# Side-chain swaps in a nanobody against a MarR family regulator

The target was a DNA-binding MarR family transcriptional regulator from Roseobacteraceae.

Target sequence: MKQGIDDKRRMASVVLLERFVRDIYPIKHSKAIQPLQWSILRYLSEMPADRCEVRWIAEFLGLTRAPVTRAIATLEARNLVRQEINSQDARTKKVVLTEQGLHILASDPIILAAERIRQLSEPDQEQFMKSIRTLALKFGSDESEQY

Starting nanobody, numbered sequentially like the target: EVQLVESGGGLVQAGGSLRLFCAASGFNSGLFWTAWLRQAPGKRREWVADINLLGSTNYADSVKDRFTISRDNAKNTVSLQMNSLKPEDTAIYFCARLGFLAWLKTGDDPEENYYWGQGTQVTVSS

The predicted pose of the binder on its target:
Amino acid sequence: MKQGIDDKRRMASVVLLERFVRDIYPIKHSKAIQPLQWSILRYLSEMPADRCEVRWIAEFLGLTRAPVTRAIATLEARNLVRQEINSQDARTKKVVLTEQGLHILASDPIILAAERIRQLSEPDQEQFMKSIRTLALKFGSDESEQY
Amino acid sequence: EVQLVESGGGLVQAGGSLRLFCAASGFNSGLFWTAWLRQAPGKRREWVADINLLGSTNYADSVKDRFTISRDNAKNTVSLQMNSLKPEDTAIYFCARLGFLAWLKTGDDPEENYYWGQGTQVTVSS
Repeated sequence: MKQGIDDKRRMASVVLLERFVRDIYPIKHSKAIQPLQWSILRYLSEMPADRCEVRWIAEFLGLTRAPVTRAIATLEARNLVRQEINSQDARTKKVVLTEQGLHILASDPIILAAERIRQLSEPDQEQFMKSIRTLALKFGSDESEQY
Repeated sequence: EVQLVESGGGLVQAGGSLRLFCAASGFNSGLFWTAWLRQAPGKRREWVADINLLGSTNYADSVKDRFTISRDNAKNTVSLQMNSLKPEDTAIYFCARLGFLAWLKTGDDPEENYYWGQGTQVTVSS
């Protein structure tokens, strides 16, 4: 009986979430950094140097290597990253942030999005972060289903 | 190989000061989220202070205005200046490098979300 009303509320909540995500990134233009490119820059800023190869980046993002390789080439052409021969294994390359790549991370749109979450009360922030993580793991991972 | 090494701990009288250092190696860049946490005997680790990618700092209420976190990106070090020390500040102090992306996979488990050092003992006598 409540199912119809609650279903409409759930669907509306997903529409709002979709809008929130869409509004994170600025209006597109020819020099805008694309969402995948931001994901790569964030990864490189945080992960150990020995995990900064295309295979590990693609694995973390849940993508095949081809789109990651293309995004890295675009970032390199913009001097936001460079690739270095792995001194431990010359068959592989490590992806390294340049100084300009580090600088542009200060403008990452996700920072402003995270600030909008901080505007909530502390209990609401905790509940939101807990809930969104739960939902993202359920949709984005087959690991729990394979267990 | 990733390593975080804390230094600067020791014994100090109440009201005194210490400066802790955290040196990091094995990371891609010098810009990073870094936190200091502490663990008193028999207690859980507690957050003390952090510094984000942009250099913004946050402090636990219990240490606000007494402790200052800072980062030297050229040396890839983070420090914690601790002034007006109290016996309650006695703990093992750990630096940790925070990974918000790792949080996506592991949640709030501190052992899985952080790279940790071995800790440095701070003892404040009365």

All structures and outcomes here were predicted by a model rather than measured, and real binding may differ.

## T106Y

Swapping T106 in CDR3 for tyrosine raised predicted affinity, and this mutant replaced the starting design as the reference. Both side chains only grazed target R133, so the ring made no obvious contribution of its own. Nearby, binder L104 gained a backbone hydrogen bond to that arginine, while binder K105 lost contact with target F60.

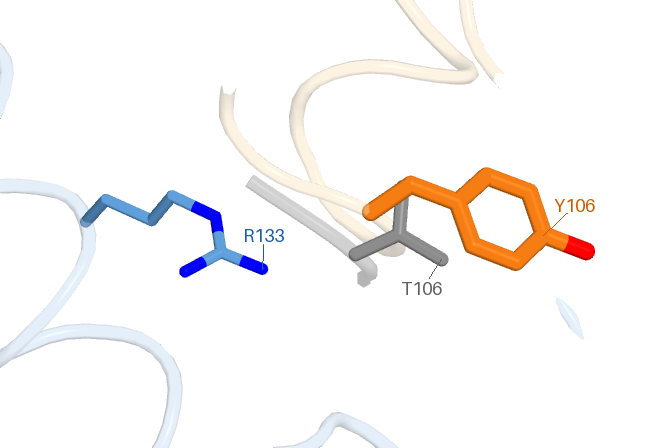
T106Y beside target R133, with the old side chain gray, the new one orange and the target blue. Each close-up shows one of several predicted models, with close polar atoms joined by dashes; the discussion ignores those that don't recur across predictions.

## G99R and K105E

The CDR3 mutant G99R/K105E ranked worse and was dropped. Position 99 still skimmed target E46, and position 105 kept its backbone bond to target R133. The cost may have been indirect, since binder L101 left target R42 and binder A102 lost its backbone hydrogen bond to E46.

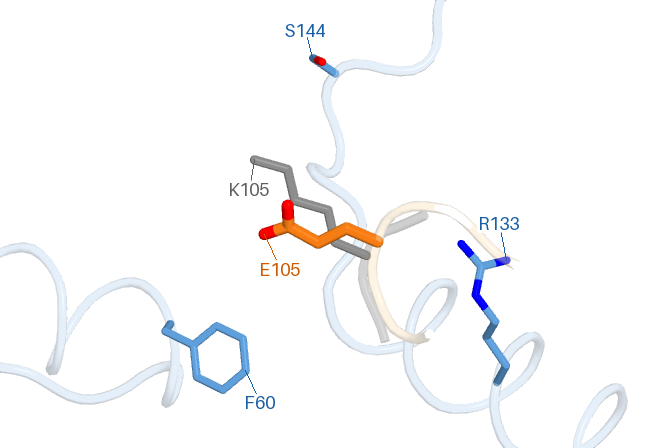
K105E with target F60, R133 and S144.

## S29F, L31Y, S56Y and L104I

Together, S29F, L31Y, S56Y and L104I made a better predicted binder, which became the reference. Two previously idle positions engaged as the pose shifted. In CDR1, Y31 lay against target L105, D108 and I111 and hydrogen-bonded to the aspartate, while Y56 in CDR2 met target R118. Tyrosine plausibly suited these mixed surfaces by offering both a broad ring and a polar tip.

Binder F29 gave up the serine's contacts with target S45 and L102, and I104 preserved the backbone bond to target R133. No single swap could be credited.

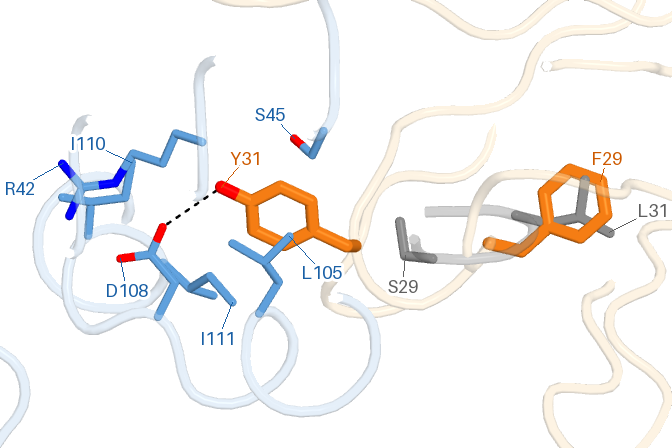
L31Y and S29F near target S45, L105, D108 and I111, with the old binder laid onto the new pose.

## Y31L, F32T, Y56S and I104L

Predicted affinity fell when the reversions Y31L, Y56S and I104L were combined with F32T, so the reference stood. Binder L31 reached target L102, L105 and A106 but could not replace the hydrogen bond to target D108. The small T32 and S56 lost hold of target S45 and R118, respectively, suggesting that aromatic reach mattered.

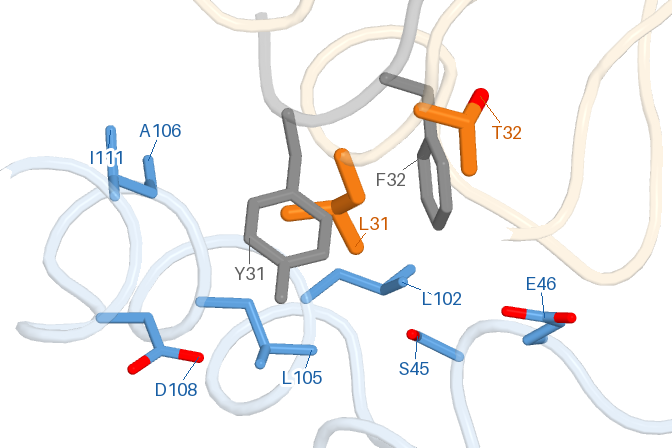
Y31L and F32T with target S45, L102, L105, A106 and D108.

## N28P and L98V

The N28P/L98V mutant was predicted to bind more tightly and was carried forward. In CDR1, asparagine had only brushed target H103, whereas proline nestled against target S45, L102 and L105, a reasonable home for a compact nonpolar ring. CDR3 position 98 made no lasting contact either way. Binder Y56 and R97 also gained packing against target E115 and E46, respectively, although binder Y115 lost a hydrogen bond.

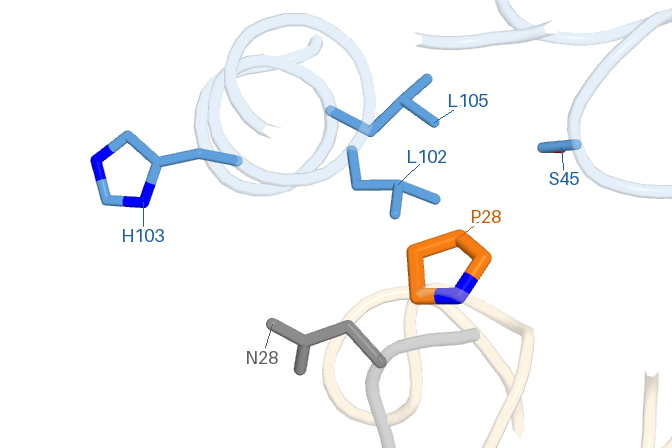
N28P among target S45, L102, H103 and L105.

## L54M, Y56A, F100W and I104Q

Combining L54M, Y56A, F100W and I104Q gave a poorer predicted binder, which was set aside. In CDR2, A56 lost target E115 and R118, and M54 kept target I111 but not E115. In CDR3, W100 and Q104 retained their predecessors' contacts, though neighboring L101 stopped packing against target E46. The thinner CDR2 interface was one plausible cause.

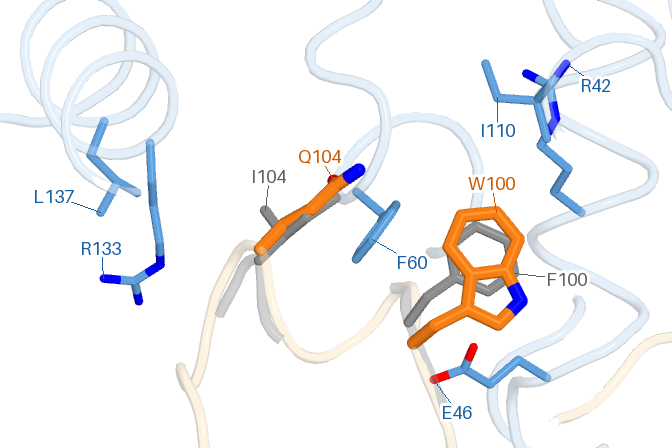
I104Q and F100W with target R42, E46 and R133.

## Y31R and F32T

With Y31R and F32T in CDR1, the design ranked far worse, and neither swap was kept. Arginine abandoned the tyrosine's site around target D108 for target L102 and H103, while threonine lost the phenylalanine's contacts with target S45 and E46. The pose shifted, and binder P28 and Y56 lost contacts too, as though the two rings had helped seat the nanobody.

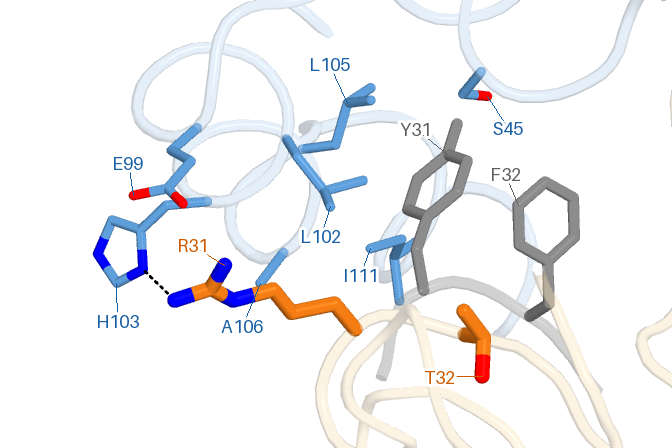
Y31R and F32T with target S45, L102, H103 and L105.

## K105E

Alone, K105E left predicted affinity about the same, and the reference kept its lysine. This CDR3 position bonded to target R133 through its backbone, which glutamate could do equally well. That cast suspicion on G99R in the earlier pair, although the background had since changed.

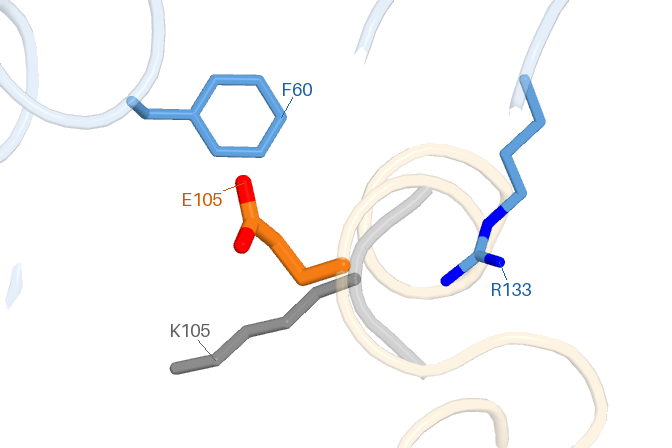
K105E beside target F60 and R133.

## W33D and E112K

The swaps W33D in CDR1 and E112K in CDR3 were expected to enhance affinity, and both entered the reference. Neither position touched the target consistently before or after, so the contacts did not explain the gain.

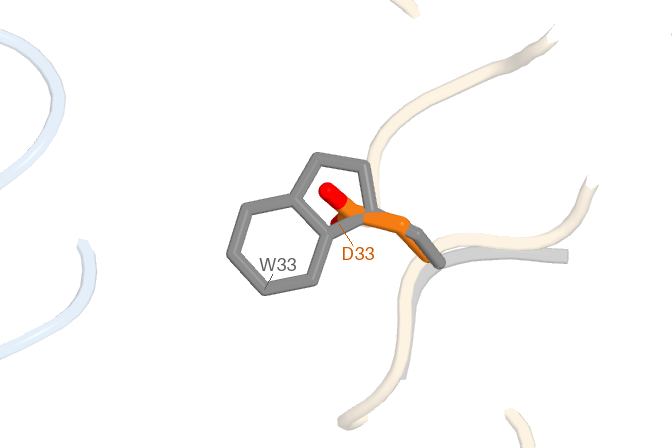
W33D, with no target residue close enough to draw.

## Y31R and F32S

Predicted affinity fell sharply with Y31R and F32S, and the mutant was discarded. The two CDR1 rings had together covered target S45, E46, L105, D108 and I111. Neither replacement found a steady partner, again suggesting that a flexible cation and a small polar residue could not substitute for aromatic surface.

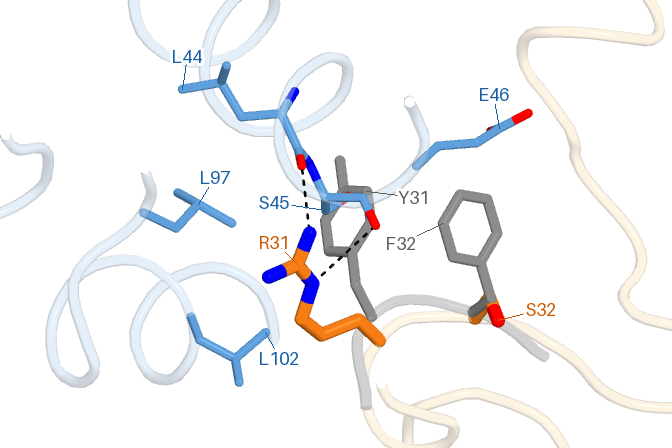
Y31R and F32S near target S45, E46 and L102, with the old binder laid onto the new pose.

## F32Y, L53N, Y56W and Y106G

The mutant carrying F32Y, L53N, Y56W and Y106G was predicted to bind more weakly and went no further. Yet binder Y32 added hydrogen bonds to target S45 and E46, and W56 made one to target E115. Binder N53 still touched target I111, and G106 still grazed target R133, but Y31 lost target S45.

New hydrogen bonds must repay the cost of displacing water, and a polar amide may have been a poor partner for isoleucine. These effects could not be separated.

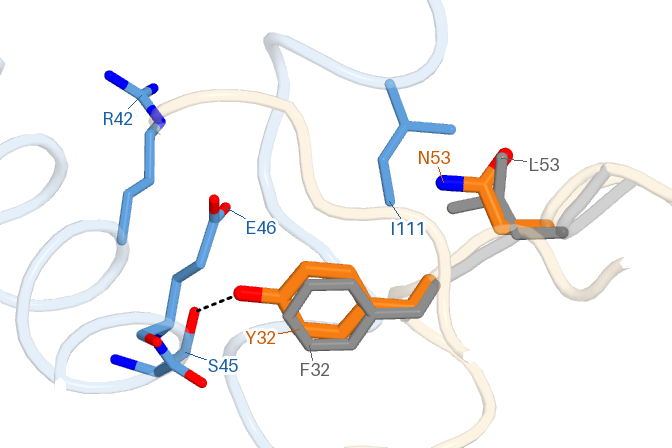
F32Y and L53N with target R42, S45, E46 and I111.

## L54I and L101F

Pairing L54I with L101F produced a much poorer predicted binder, leaving the reference in place. In CDR2, I54 kept target E115 but lost I111. In CDR3, F101 met the same target residues as leucine: R42, Y43, E46, M47 and F60. The rigid ring may have fitted that pocket badly, but the contacts hardly accounted for so large a drop.

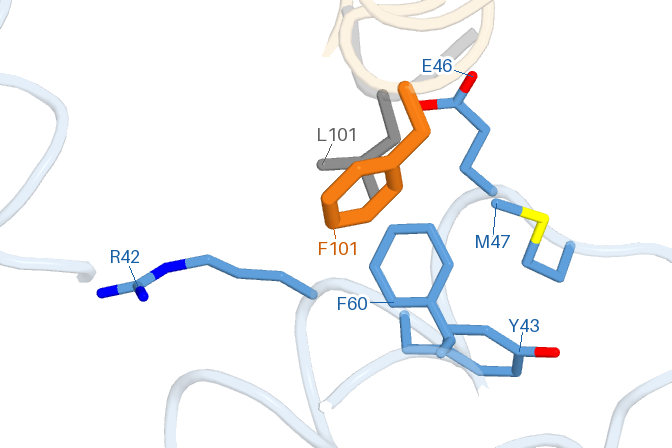
L101F among target R42, Y43, E46, M47 and F60.

## Y56D and L101K

Y56D and L101K were expected to reduce affinity greatly and were not retained. Binder D56 formed a salt bridge with target R118 but lost E115, while K101 no longer packed against target R42, Y43 or E46. The pose moved, costing binder Y31, F32 and L54 contacts as well. Putting a charge in the leucine's largely nonpolar pocket probably outweighed any benefit from the salt bridge.

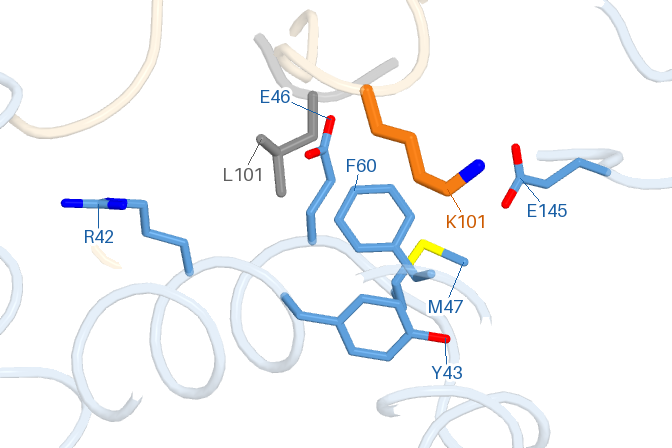
L101K with target R42, Y43, E46, M47 and F60.

## Y31L and A102N

The Y31L/A102N mutant ranked far worse than the reference, which stayed. Of the tyrosine's partners, leucine kept only target L105, and binder F32 slipped off target S45. In CDR3, N102 preserved the backbone bond to target E46 and added contact with target M47. The visible losses thus lay in CDR1, though a cost from A102N remained possible.

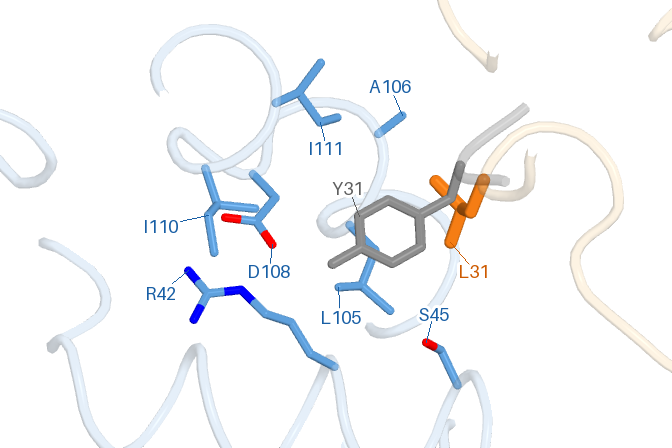
Y31L with target S45, L105, D108 and I111.

## K105E on the later reference

Tried again, K105E ranked about level with the reference and was not adopted. The backbone bond to target R133 persisted, and an opposite charge near that arginine brought no evident advantage.

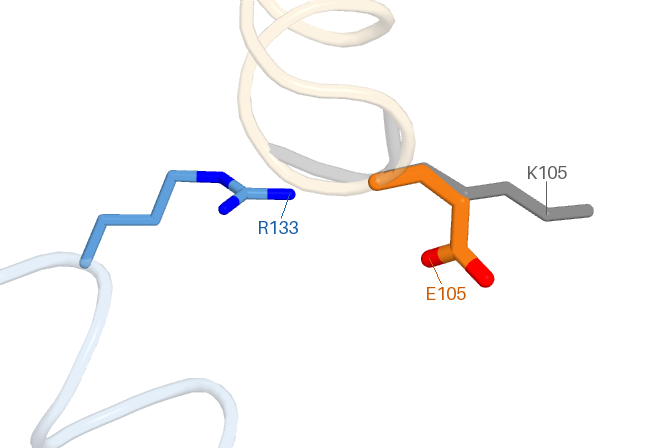
K105E next to target R133.

## Y31L, N52D, L53F and Y106S

With Y31L, N52D, L53F and Y106S, the nanobody was predicted to bind far more weakly, so all were dropped. Binder L31 held target L105 and I111 but lost S45 and D108, and binder P28 came away from L105. In CDR2, D52 traded a hydrogen bond to target E115 for a salt bridge with target R118. Binder F53 and S106 contacted the target much as before. Loss of the CDR1 tyrosine was again a likely contributor.

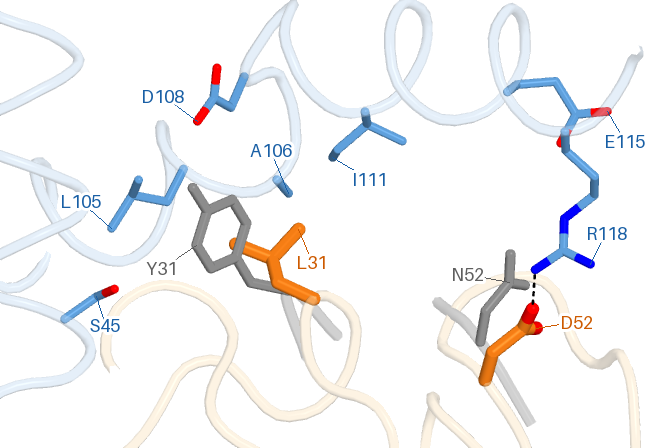
Y31L and N52D with target L105, D108, I111, E115 and R118.

## L54N

The CDR2 swap L54N made little difference to predicted affinity, and leucine stayed. It had rested against target I111 and E115, whereas asparagine merely brushed E115. That packing seemed dispensable, which hinted that L101F had been the costlier partner of L54I, though isoleucine's branched shape might have carried its own penalty.

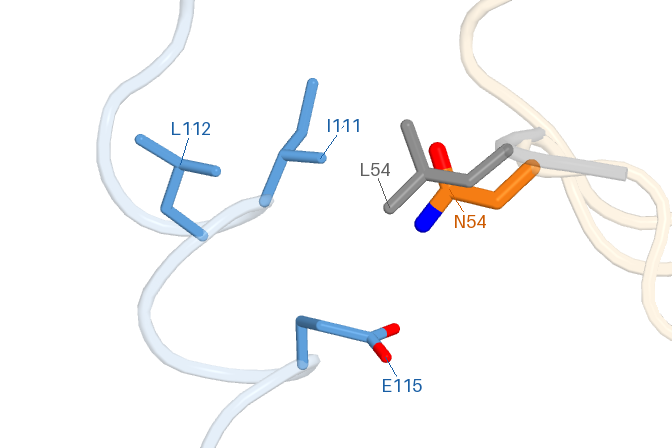
L54N beside target I111, L112 and E115.

## The final design and what the target favored

The best design was the reference established by W33D and E112K, which also carried N28P, S29F, L31Y, S56Y, L98V, L104I and T106Y. It ranked far better than the start, and its interface was predicted with confidence.

Final sequence: EVQLVESGGGLVQAGGSLRLFCAASGFPFGYFDTAWLRQAPGKRREWVADINLLGYTNYADSVKDRFTISRDNAKNTVSLQMNSLKPEDTAIYFCARVGFLAWIKYGDDPEKNYYWGQGTQVTVSS

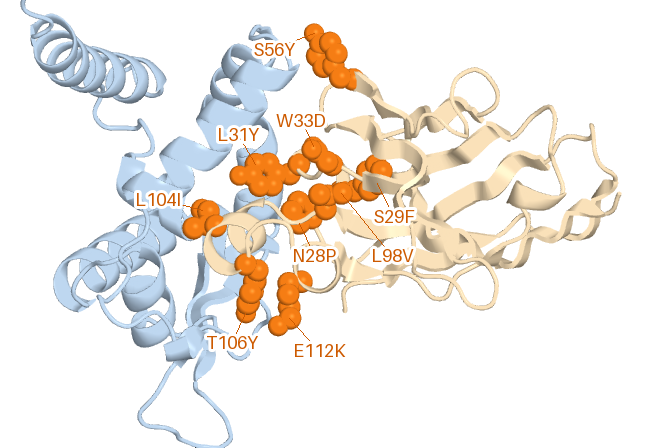
The final complex, with the target pale blue, the binder pale orange and side chains that differ from the start as orange spheres.

In CDR1, the predictions favored a compact P28 against target L102 and L105, an aromatic F32 over target S45 and E46, and a tyrosine at 31 that could both cover nonpolar surface and hydrogen-bond to target D108. In CDR2, they favored N52 bonding to target E115, a nonpolar L53 on target I111, and Y56 across the helical residues E115 and R118. In CDR3, leucine at 101 suited the pocket around target Y43 and F60, while W103, never varied, lay against target M129 and R133. Backbone hydrogen bonds tied binder residues 100–102 to target E46 and 103–105 to target R133.

Binder positions 54 and 105 tolerated asparagine and glutamate, respectively. The predictions disfavored mutants that removed the rings at 31, 32 or 56, or put phenylalanine or lysine at 101, even when new hydrogen bonds or salt bridges appeared. Because those swaps always came in combinations, the preference at each position remained an inference.